Mutating a minibinder against a bacterial pyrophosphokinase

The target was 2-amino-4-hydroxy-6-hydroxymethyldihydropteridine pyrophosphokinase from Pseudomonadota.

Target sequence: MSNALIAYIGIGANLGDARANVAEAVLRLGRMPDSAVEKVSSLYRTAPIDSSGDDYINAVVRIVTGLEAHALLAALHRIEAEHGRERPYRNAPRTLDLDLLLYDGQQIGTPLLQVPHPRLQQRAFVLVPLLELAPRIDIPGLGPARQFSAAVADQAISKIT

Starting binder sequence: MSDEEFLDIVIVQMEKILREYRRERRERGRSGNDIEDLAELVREMAETLIDMIAMFLEEKRRERQ

Predicted structure:
Amino acid sequence: MSNALIAYIGIGANLGDARANVAEAVLRLGRMPDSAVEKVSSLYRTAPIDSSGDDYINAVVRIVTGLEAHALLAALHRIEAEHGRERPYRNAPRTLDLDLLLYDGQQIGTPLLQVPHPRLQQRAFVLVPLLELAPRIDIPGLGPARQFSAAVADQAISKIT
Amino acid sequence: MSDEEFLDIVIVQMEKILREYRRERRERGRSGNDIEDLAELVREMAETLIDMIAMFLEEKRRERQ
């Protein structure tokens, strides 16, 4: 692990037992190669994507990882896919999103991977739990993340734990 | 990675792109840019799929070494 770096992973789930799905995702993140979970934010409840969906449960996880950014992305994809195979019935919607938010201080711009994650500074369900873990964190290219708190203050979000 | 696992990952990622598109439309409300927004969605899905296939093929190549 000669190149271990800090990365931040966003978690979202909105169907089934969303709290249990988030907890399982954290465990699976800790089992990724060359990676360890360092800290997990509180869980937050936010509005669904559409008017008929369930609320989302969101969290952010800080990890230490020796994986390169695209290898980390691939590992996240595998966790999401494995979760999808555990659906309660055929055609059940998938309920787990894992997003790479920040990868050390890097800026990465490929179609597959954008780091910092696009619009993270515009969304309370990312920004609030991120600032819980790292109140003074910088968003590469934009400056301190805390400067965006006022811009998202009107977005409905509540801490669960 | 098996072909089946790769296909599952592709499906999951396309669904995420669609959810993000719907979220963005909700946040912005309707505007005069609906056709541009649709074009951006299609472009993002196509580019993502191309990159995922490339990563998969490279992984297969490394496994055969």
């Amino acid at each position: 692990m000669s190149n271990a770096l800090i990365a931040y992973i966003g978690i979202g789930a909105n169907l089934g037992d969303a709290r249990a799905n988030v907890a399982e995702a954290v465990l699976r993140l800790g089992r990724m190669p060359d990676s360890a979970v360092e800290k997990v934010s509180s869980l937050y409840r936010t509005a669904p994507i559409d008017s008929s969906g369930d609320d989302y449960i969101n969290a952010v996880v800080r990890i230490v990882t020796g994986l390169e950014a695209h290898a980390l992305l691939a590992a996240l994809h595998r966790i999401e896919a494995e979760h999808g195979r555990e659906r309660p019935y055929r055609n059940a919607p998938r309920t787990l999103d894992l997003d790479l938010l920040l990868y050390d201080g890097q800026q990465i711009g490929t179609p597959l991977l954008q780091v910092p994650h696009p619009r993270l500074q515009q969304r309370a369900f990312v920004l609030v739990p991120l600032l819980e873990l790292a109140p003074r964190i910088d968003i590469p290219g934009l400056g301190p993340a805390r400067q965006f708190s006022a811009a998202v203050a009107d977005q409905a979000i509540s801490k669960i734990t | 990675m098996s072909d089946e696992e790769f296909l599952d990952i592709v499906i999951v990622q396309m669904e995420k792109i669609l959810r993000e598109y719907r979220r963005e439309r909700r946040e912005r409300g309707r505007s005069g840019n609906d056709i541009e927004d649709l074009a951006e969605l299609v472009r993002e899905m196509a580019e993502t799929l191309i990159d995922m296939i490339a990563m998969f093929l490279e992984e297969k190549r490394r496994e055969r070494q």

Nothing was measured in a lab: every structure and every effect described here was computed.

The first step applied Gln13Thr + Lys16Ala to helix 1 of the starting binder, which served as the reference until a variant scored above it. Gln13 hydrogen-bonded to the target's His77 and Glu80, while Lys16 formed salt bridges with the target's Glu80 and Asp99 and a hydrogen bond to its Leu98 backbone. Predicted binding was much weaker. The variant could not be placed on the target with confidence, probably because the shorter side chains could not reach these polar partners.

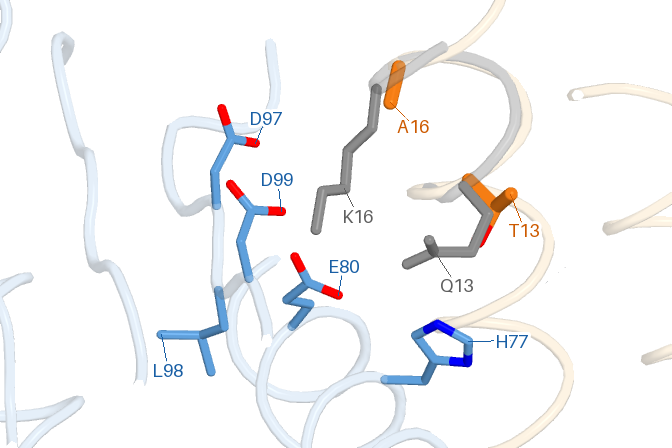
Gln13Thr + Lys16Ala laid onto the earlier pose near target His77, Glu80 and Asp97 to Asp99, with old side chains gray, new ones orange and target residues blue. The close-ups each come from a single predicted structure, whose polar contacts are dashed; the text counts only contacts that most of the models share.

Next came Thr48Val + Arg64Ala in helix 2. Thr48 grazed the target's Pro111 and Leu112, and Arg64 had no lasting contact. The pair was computed to be highly favorable and became the reference. Val48 still only brushed the same residues and Ala64 made no steady contact, so the contacts did not explain the gain. Valine may suit that nonpolar patch better, but neither mutation was tested alone.

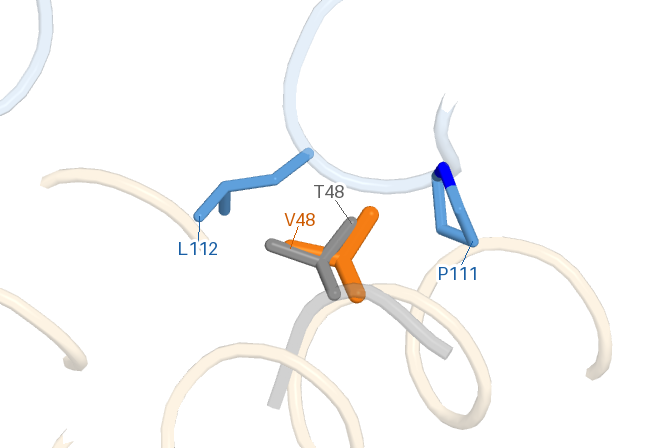
Thr48Val beside target Pro111 and Leu112.

Arg19Tyr + Val48Asp altered both helices. Arg19 lay against the target's Ile49 and paired with its Asp97, while Val48 sat lightly on the target's Pro111 and Leu112. The variant scored far below the reference. No reliable pose emerged. Tyrosine cannot form the salt bridge, and aspartate brings a charge to a nonpolar patch, so either could have been responsible.

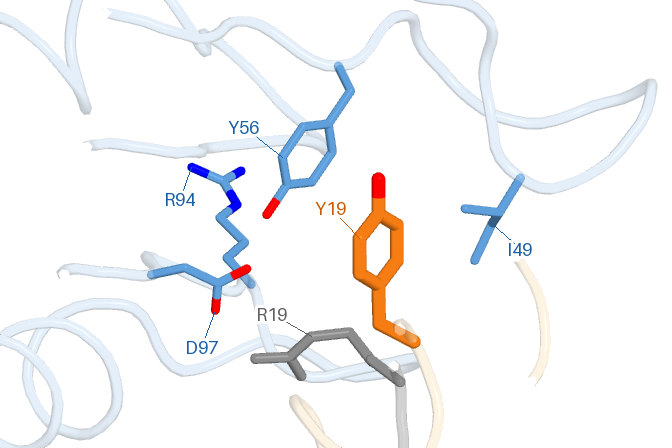
Arg19Tyr with target Ile49, Tyr56, Arg94 and Asp97.

In helix 2, Asp51Leu + Met52Val replaced residues that rested on the target's Pro111 and Leu112, respectively. This was predicted to weaken binding greatly. The model found no dependable arrangement for the complex. Position 51 may need a polar group, or the short, branched valine may have covered the target's Leu112 less well than methionine.

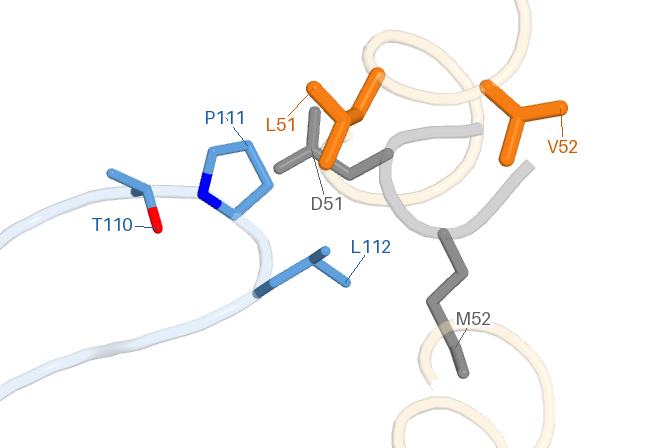
Asp51Leu + Met52Val with target Thr110, Pro111 and Leu112.

Glu24Arg reversed the charge of a helix 1 residue that formed a salt bridge with the target's Arg119. The mutation was computed to be unfavorable. Arg24 now lay close to that same target arginine, and repulsion between the positive charges was the likely cause.

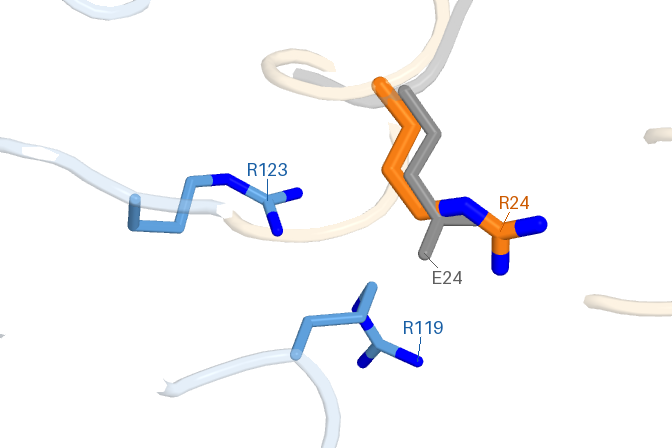
Glu24Arg near target Arg119 and Arg123.

One turn earlier, Glu20Pro replaced a glutamate that bridged the target's Arg119 and Arg123. The result was expected to be a far weaker binder. Its position on the target was uncertain. Proline removes the charge and lacks the backbone NH that a helix needs, so lost salt bridges and a distorted helix were both plausible causes.

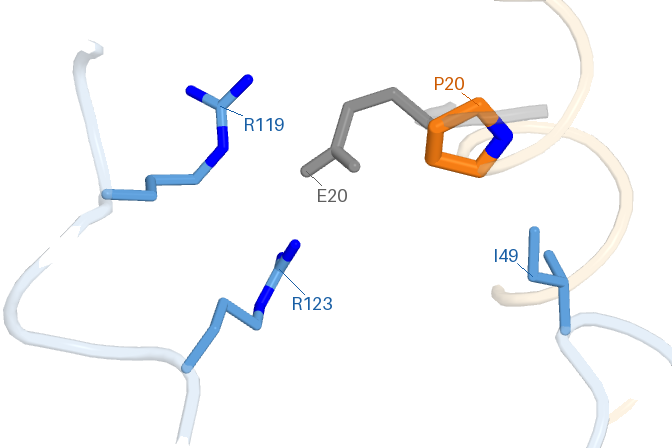
Glu20Pro laid onto the earlier pose near target Ile49, Arg119 and Arg123.

Asp51Glu lengthened by one carbon a side chain that packed against the target's Pro111. Predicted binding was stronger, and this variant became the reference. Glu51 hydrogen-bonded to the target's Thr110 and Leu112 backbone and also packed against Leu112. The extra length apparently brought the same acidic group within reach of new partners.

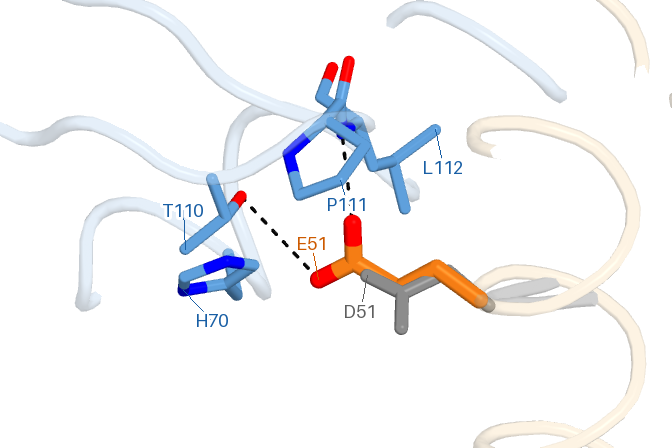
Asp51Glu with target His70, Thr110, Pro111 and Leu112.

The following step was Arg23His + Met52Asp. Arg23 lay against the target's Phe125 and Arg123, despite sharing the latter's charge, and Met52 covered the target's Leu112. The pair was computed to be highly unfavorable. It yielded no trustworthy pose. Both long side chains probably supplied packing that the shorter replacements could not, and aspartate is a poor partner for leucine.

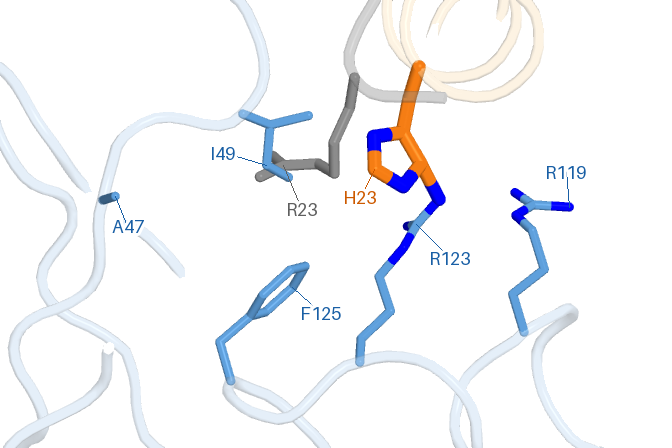
Arg23His with target Ala47, Ile49, Arg119, Arg123 and Phe125.

Lys16Asp + Glu27Gln changed two charges in helix 1. Lys16 sat among the target's Glu80, Asp97 and Asp99, and Glu27 paired with the target's Arg123. Predicted binding fell steeply. The complex could not be modelled confidently. An aspartate facing three acidic residues would be repelled, making position 16 the likelier cause.

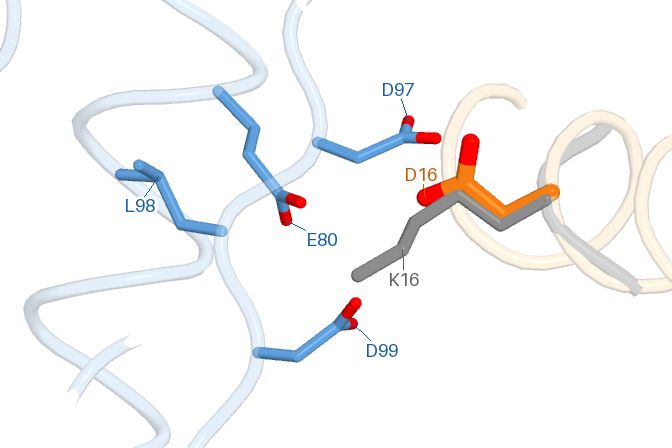
Lys16Asp laid onto the earlier pose near target Glu80, Asp97, Leu98 and Asp99.

Gln13Glu + Asn33Asp turned two amides into acids. Gln13 hydrogen-bonded to the target's His77 and Glu80, whereas Asn33, in the binder's loop, had no regular partner. The variant scored below the reference. Glu13 kept the bond to His77 and touched the target's Leu112 but lost the bond to Glu80, while Asp33 stayed clear of the interface. Unlike glutamine, a charged glutamate cannot donate a hydrogen bond, which probably accounted for the loss.

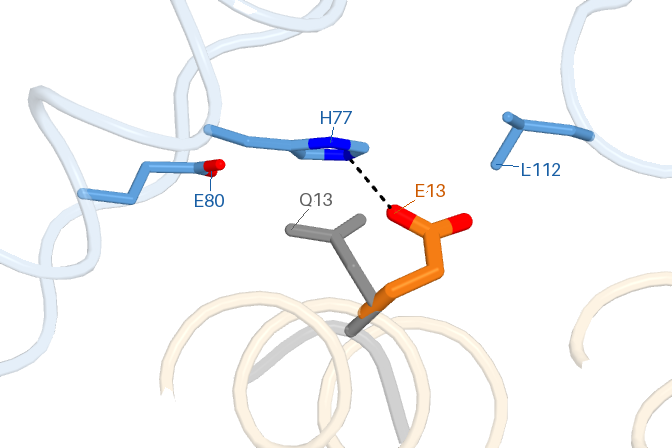
Gln13Glu with target His77, Glu80 and Leu112.

Asp8Glu + Val48Met enlarged one residue in each helix. Asp8 formed a salt bridge with the target's Arg85, and Val48 now packed against the target's Pro111. The mutations were predicted to weaken binding sharply. No convincing pose was found. Since charge and nonpolar character were both preserved, the extra length may have fitted poorly at one or both sites.

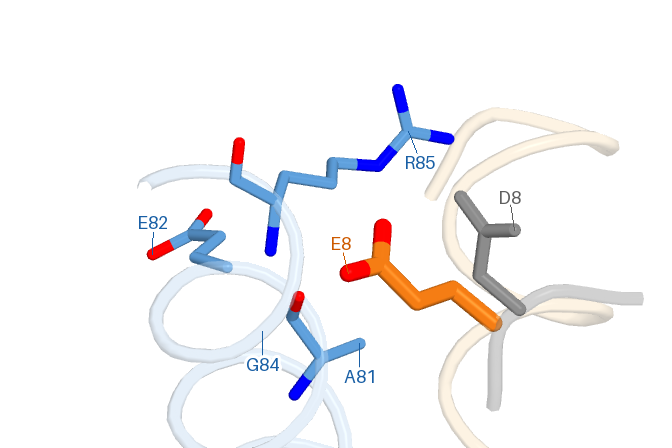
Asp8Glu laid onto the earlier pose near target Ala81, Glu82, Gly84 and Arg85.

With Gln13Val + Glu24Trp, hydrophobic side chains replaced the glutamine bonded to the target's His77 and Glu80 and the glutamate paired with its Arg119. This variant scored far below the reference. Its placement was unreliable. Valine's side chain cannot hydrogen-bond, and tryptophan may have been too bulky, but their effects could not be separated.

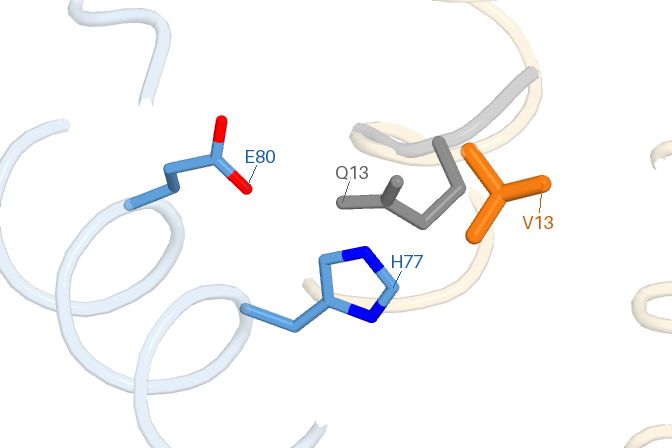
Gln13Val beside target His77 and Glu80.

Lys16Asn + Glu51Gln neutralized the lysine that bridged the target's Glu80 and Asp99 and the glutamate bonded to its Thr110 and Leu112 backbone. A much weaker binder was expected from the computation. The model settled on no confident pose. Asparagine lacks lysine's reach and charge, and this loss echoed the other variants at position 16, although each also carried another mutation.

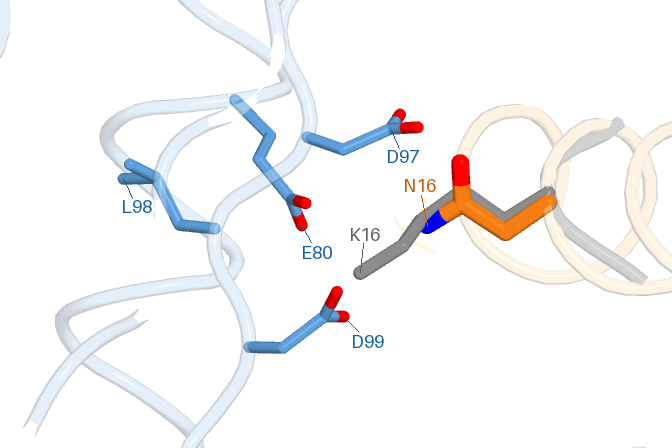
Lys16Asn laid onto the earlier pose near target Glu80, Asp97, Leu98 and Asp99.

Asp8Ser + Glu27Gln replaced acids near opposite ends of helix 1, paired with the target's Arg85 and Arg123, respectively. The combination was computed to be very unfavorable. Ser8 only skimmed the target's Ala81 and Arg85, and Gln27 held no steady contact. The binder's Arg22 also lost a salt bridge to the target's Asp50, and the binder's Arg23 stopped packing on the target's Arg123. One or both acids probably helped hold the helix in place.

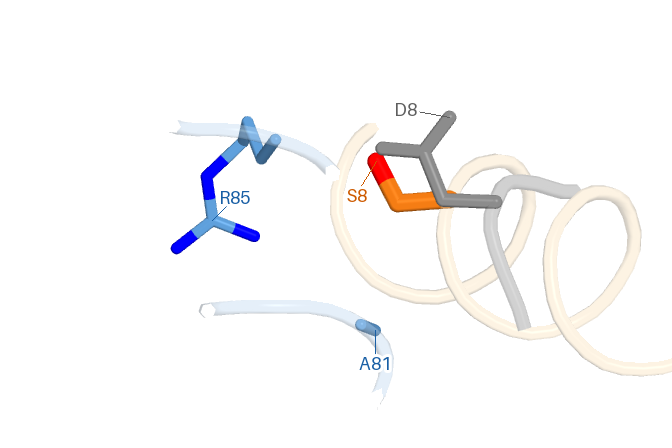
Asp8Ser beside target Ala81 and Arg85.

Arg28Glu reversed the charge of a helix 1 residue with no consistent target contact. Predicted binding was essentially unchanged, and the reference stayed. Glu28 gained a salt bridge with the target's Arg119, and the binder's Glu15 gained one with the target's Arg87, while the binder's Val12 lost its packing on the target's Glu80. Extra salt bridges evidently did not guarantee a predicted gain.

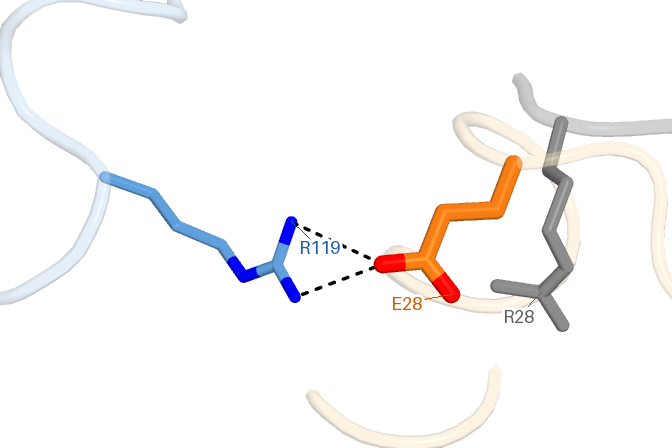
Arg28Glu near target Arg119.

The next step was Arg26Gln + Glu27Gln. Arg26 hydrogen-bonded to the backbone of the target's Pro48 and lay against its Ile49, while Glu27 paired with the target's Arg123. The variant scored level with the reference and was not kept. Gln26 barely reached the target's Ile49 and Asp50, and Gln27 had no lasting partner. These contacts seemed dispensable, which suggested that the earlier losses involving Glu27Gln came mainly from positions 16 and 8.

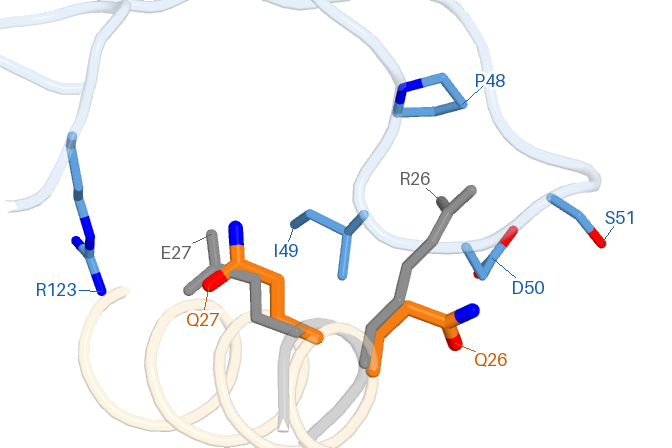
Arg26Gln + Glu27Gln with target Pro48, Ile49, Asp50, Ser51 and Arg123.

Arg28Glu + Glu44Leu changed one residue in each helix, neither in steady contact with the target. The pair was predicted to strengthen binding and became the reference. The binder's Glu28 and Glu27 both gained salt bridges to the target's Arg119, while the binder's Glu20 lost its own. Leu44 just brushed the target's Pro111. Because Arg28Glu alone had been neutral, the gain probably needed Leu44, by itself or with Glu28. Leucine favors helices and suits a nonpolar neighbor, but so slight a contact explained little.

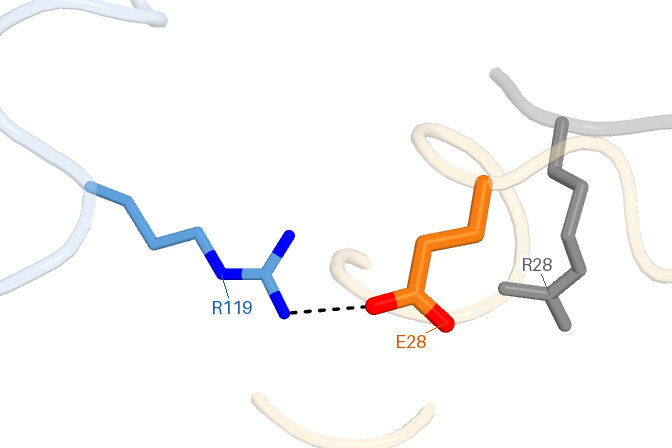
Arg28Glu near target Arg119.

Glu24Gln + Arg26Glu followed. Glu24 packed against the target's Arg119 and formed a salt bridge with it, while Arg26 now bonded to the backbone of the target's Ile49. The computed effect was neutral, so the reference was retained. Gln24 kept the packing, and Glu26 hardly touched the target. With the binder's Glu27 and Glu28 available to pair with Arg119, a charge at position 24 may have been redundant.

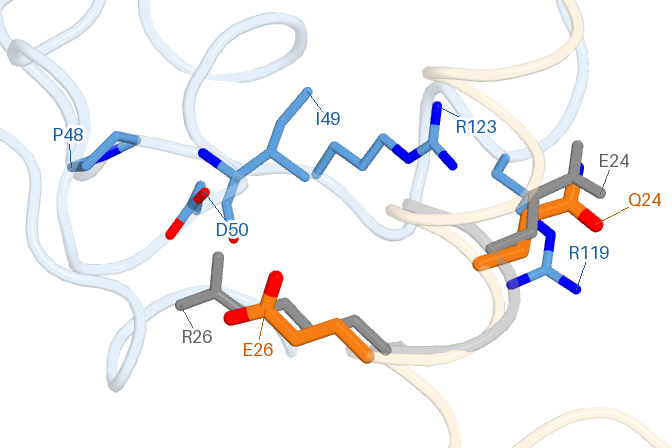
Glu24Gln + Arg26Glu with target Pro48, Ile49, Asp50, Arg119 and Arg123.

Gln13Leu + Glu24Gln again changed the residue bonded to the target's His77 and Glu80, along with the acid facing its Arg119. Predicted binding was weaker. Leu13 packed on His77 but made neither hydrogen bond, and Gln24 still rested on Arg119. Since Glu24Gln had been tolerated in the previous step, the lost bonds at position 13 were the likelier cause.

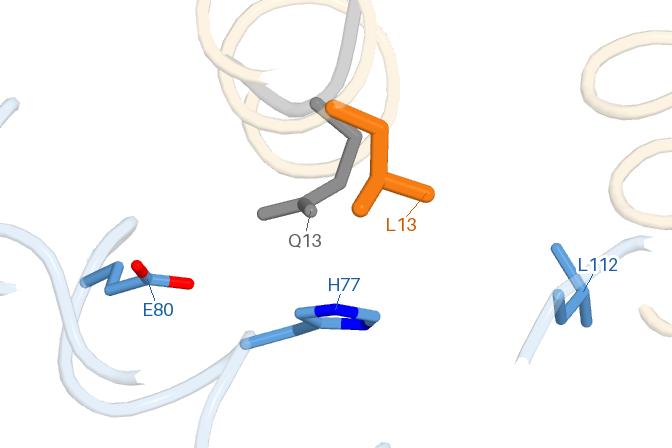
Gln13Leu with target His77, Glu80 and Leu112.

The best design overall carried Arg28Glu + Glu44Leu + Thr48Val + Asp51Glu + Arg64Ala. It scored far above the starting binder and had a confidently predicted interface.

Final binder sequence: MSDEEFLDIVIVQMEKILREYRRERREEGRSGNDIEDLAELVRLMAEVLIEMIAMFLEEKRREAQ

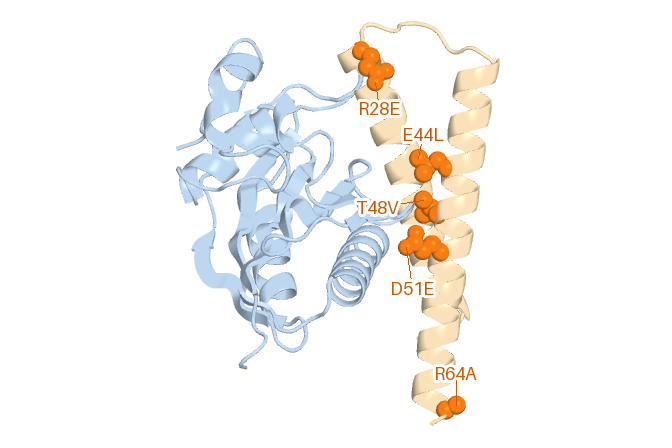
The whole final complex, with the target pale blue, the binder pale orange and side chains that differ from the start as orange spheres.

Against this target, the predictions favored keeping the polar core of helix 1, although much of the evidence came from paired mutations. They favored a long, positive Lys16 for the target's Glu80 and Asp99, a Gln13 able to hydrogen-bond to its His77 and Glu80, and a short, acidic Asp8 for its Arg85. Arg19 by the target's Asp97 and Arg23 on its Phe125 also appeared worth keeping. The target's Arg119 and Arg123 suited acidic partners from binder positions 20, 24, 27 and 28, though not every charge was needed, and position 26 was tolerant.

On helix 2, the predictions favored Val48 and Met52 over the target's Pro111 and Leu112, with Leu44 nearby. The clearest single gain came from Glu51, long enough to reach the target's Thr110 and Leu112 backbone. They argued against proline at position 20, a positive charge at 24, acidic or hydrophobic replacements at 13, short side chains at 16, and aspartate beside the target's Pro111 and Leu112 at positions 48 or 52.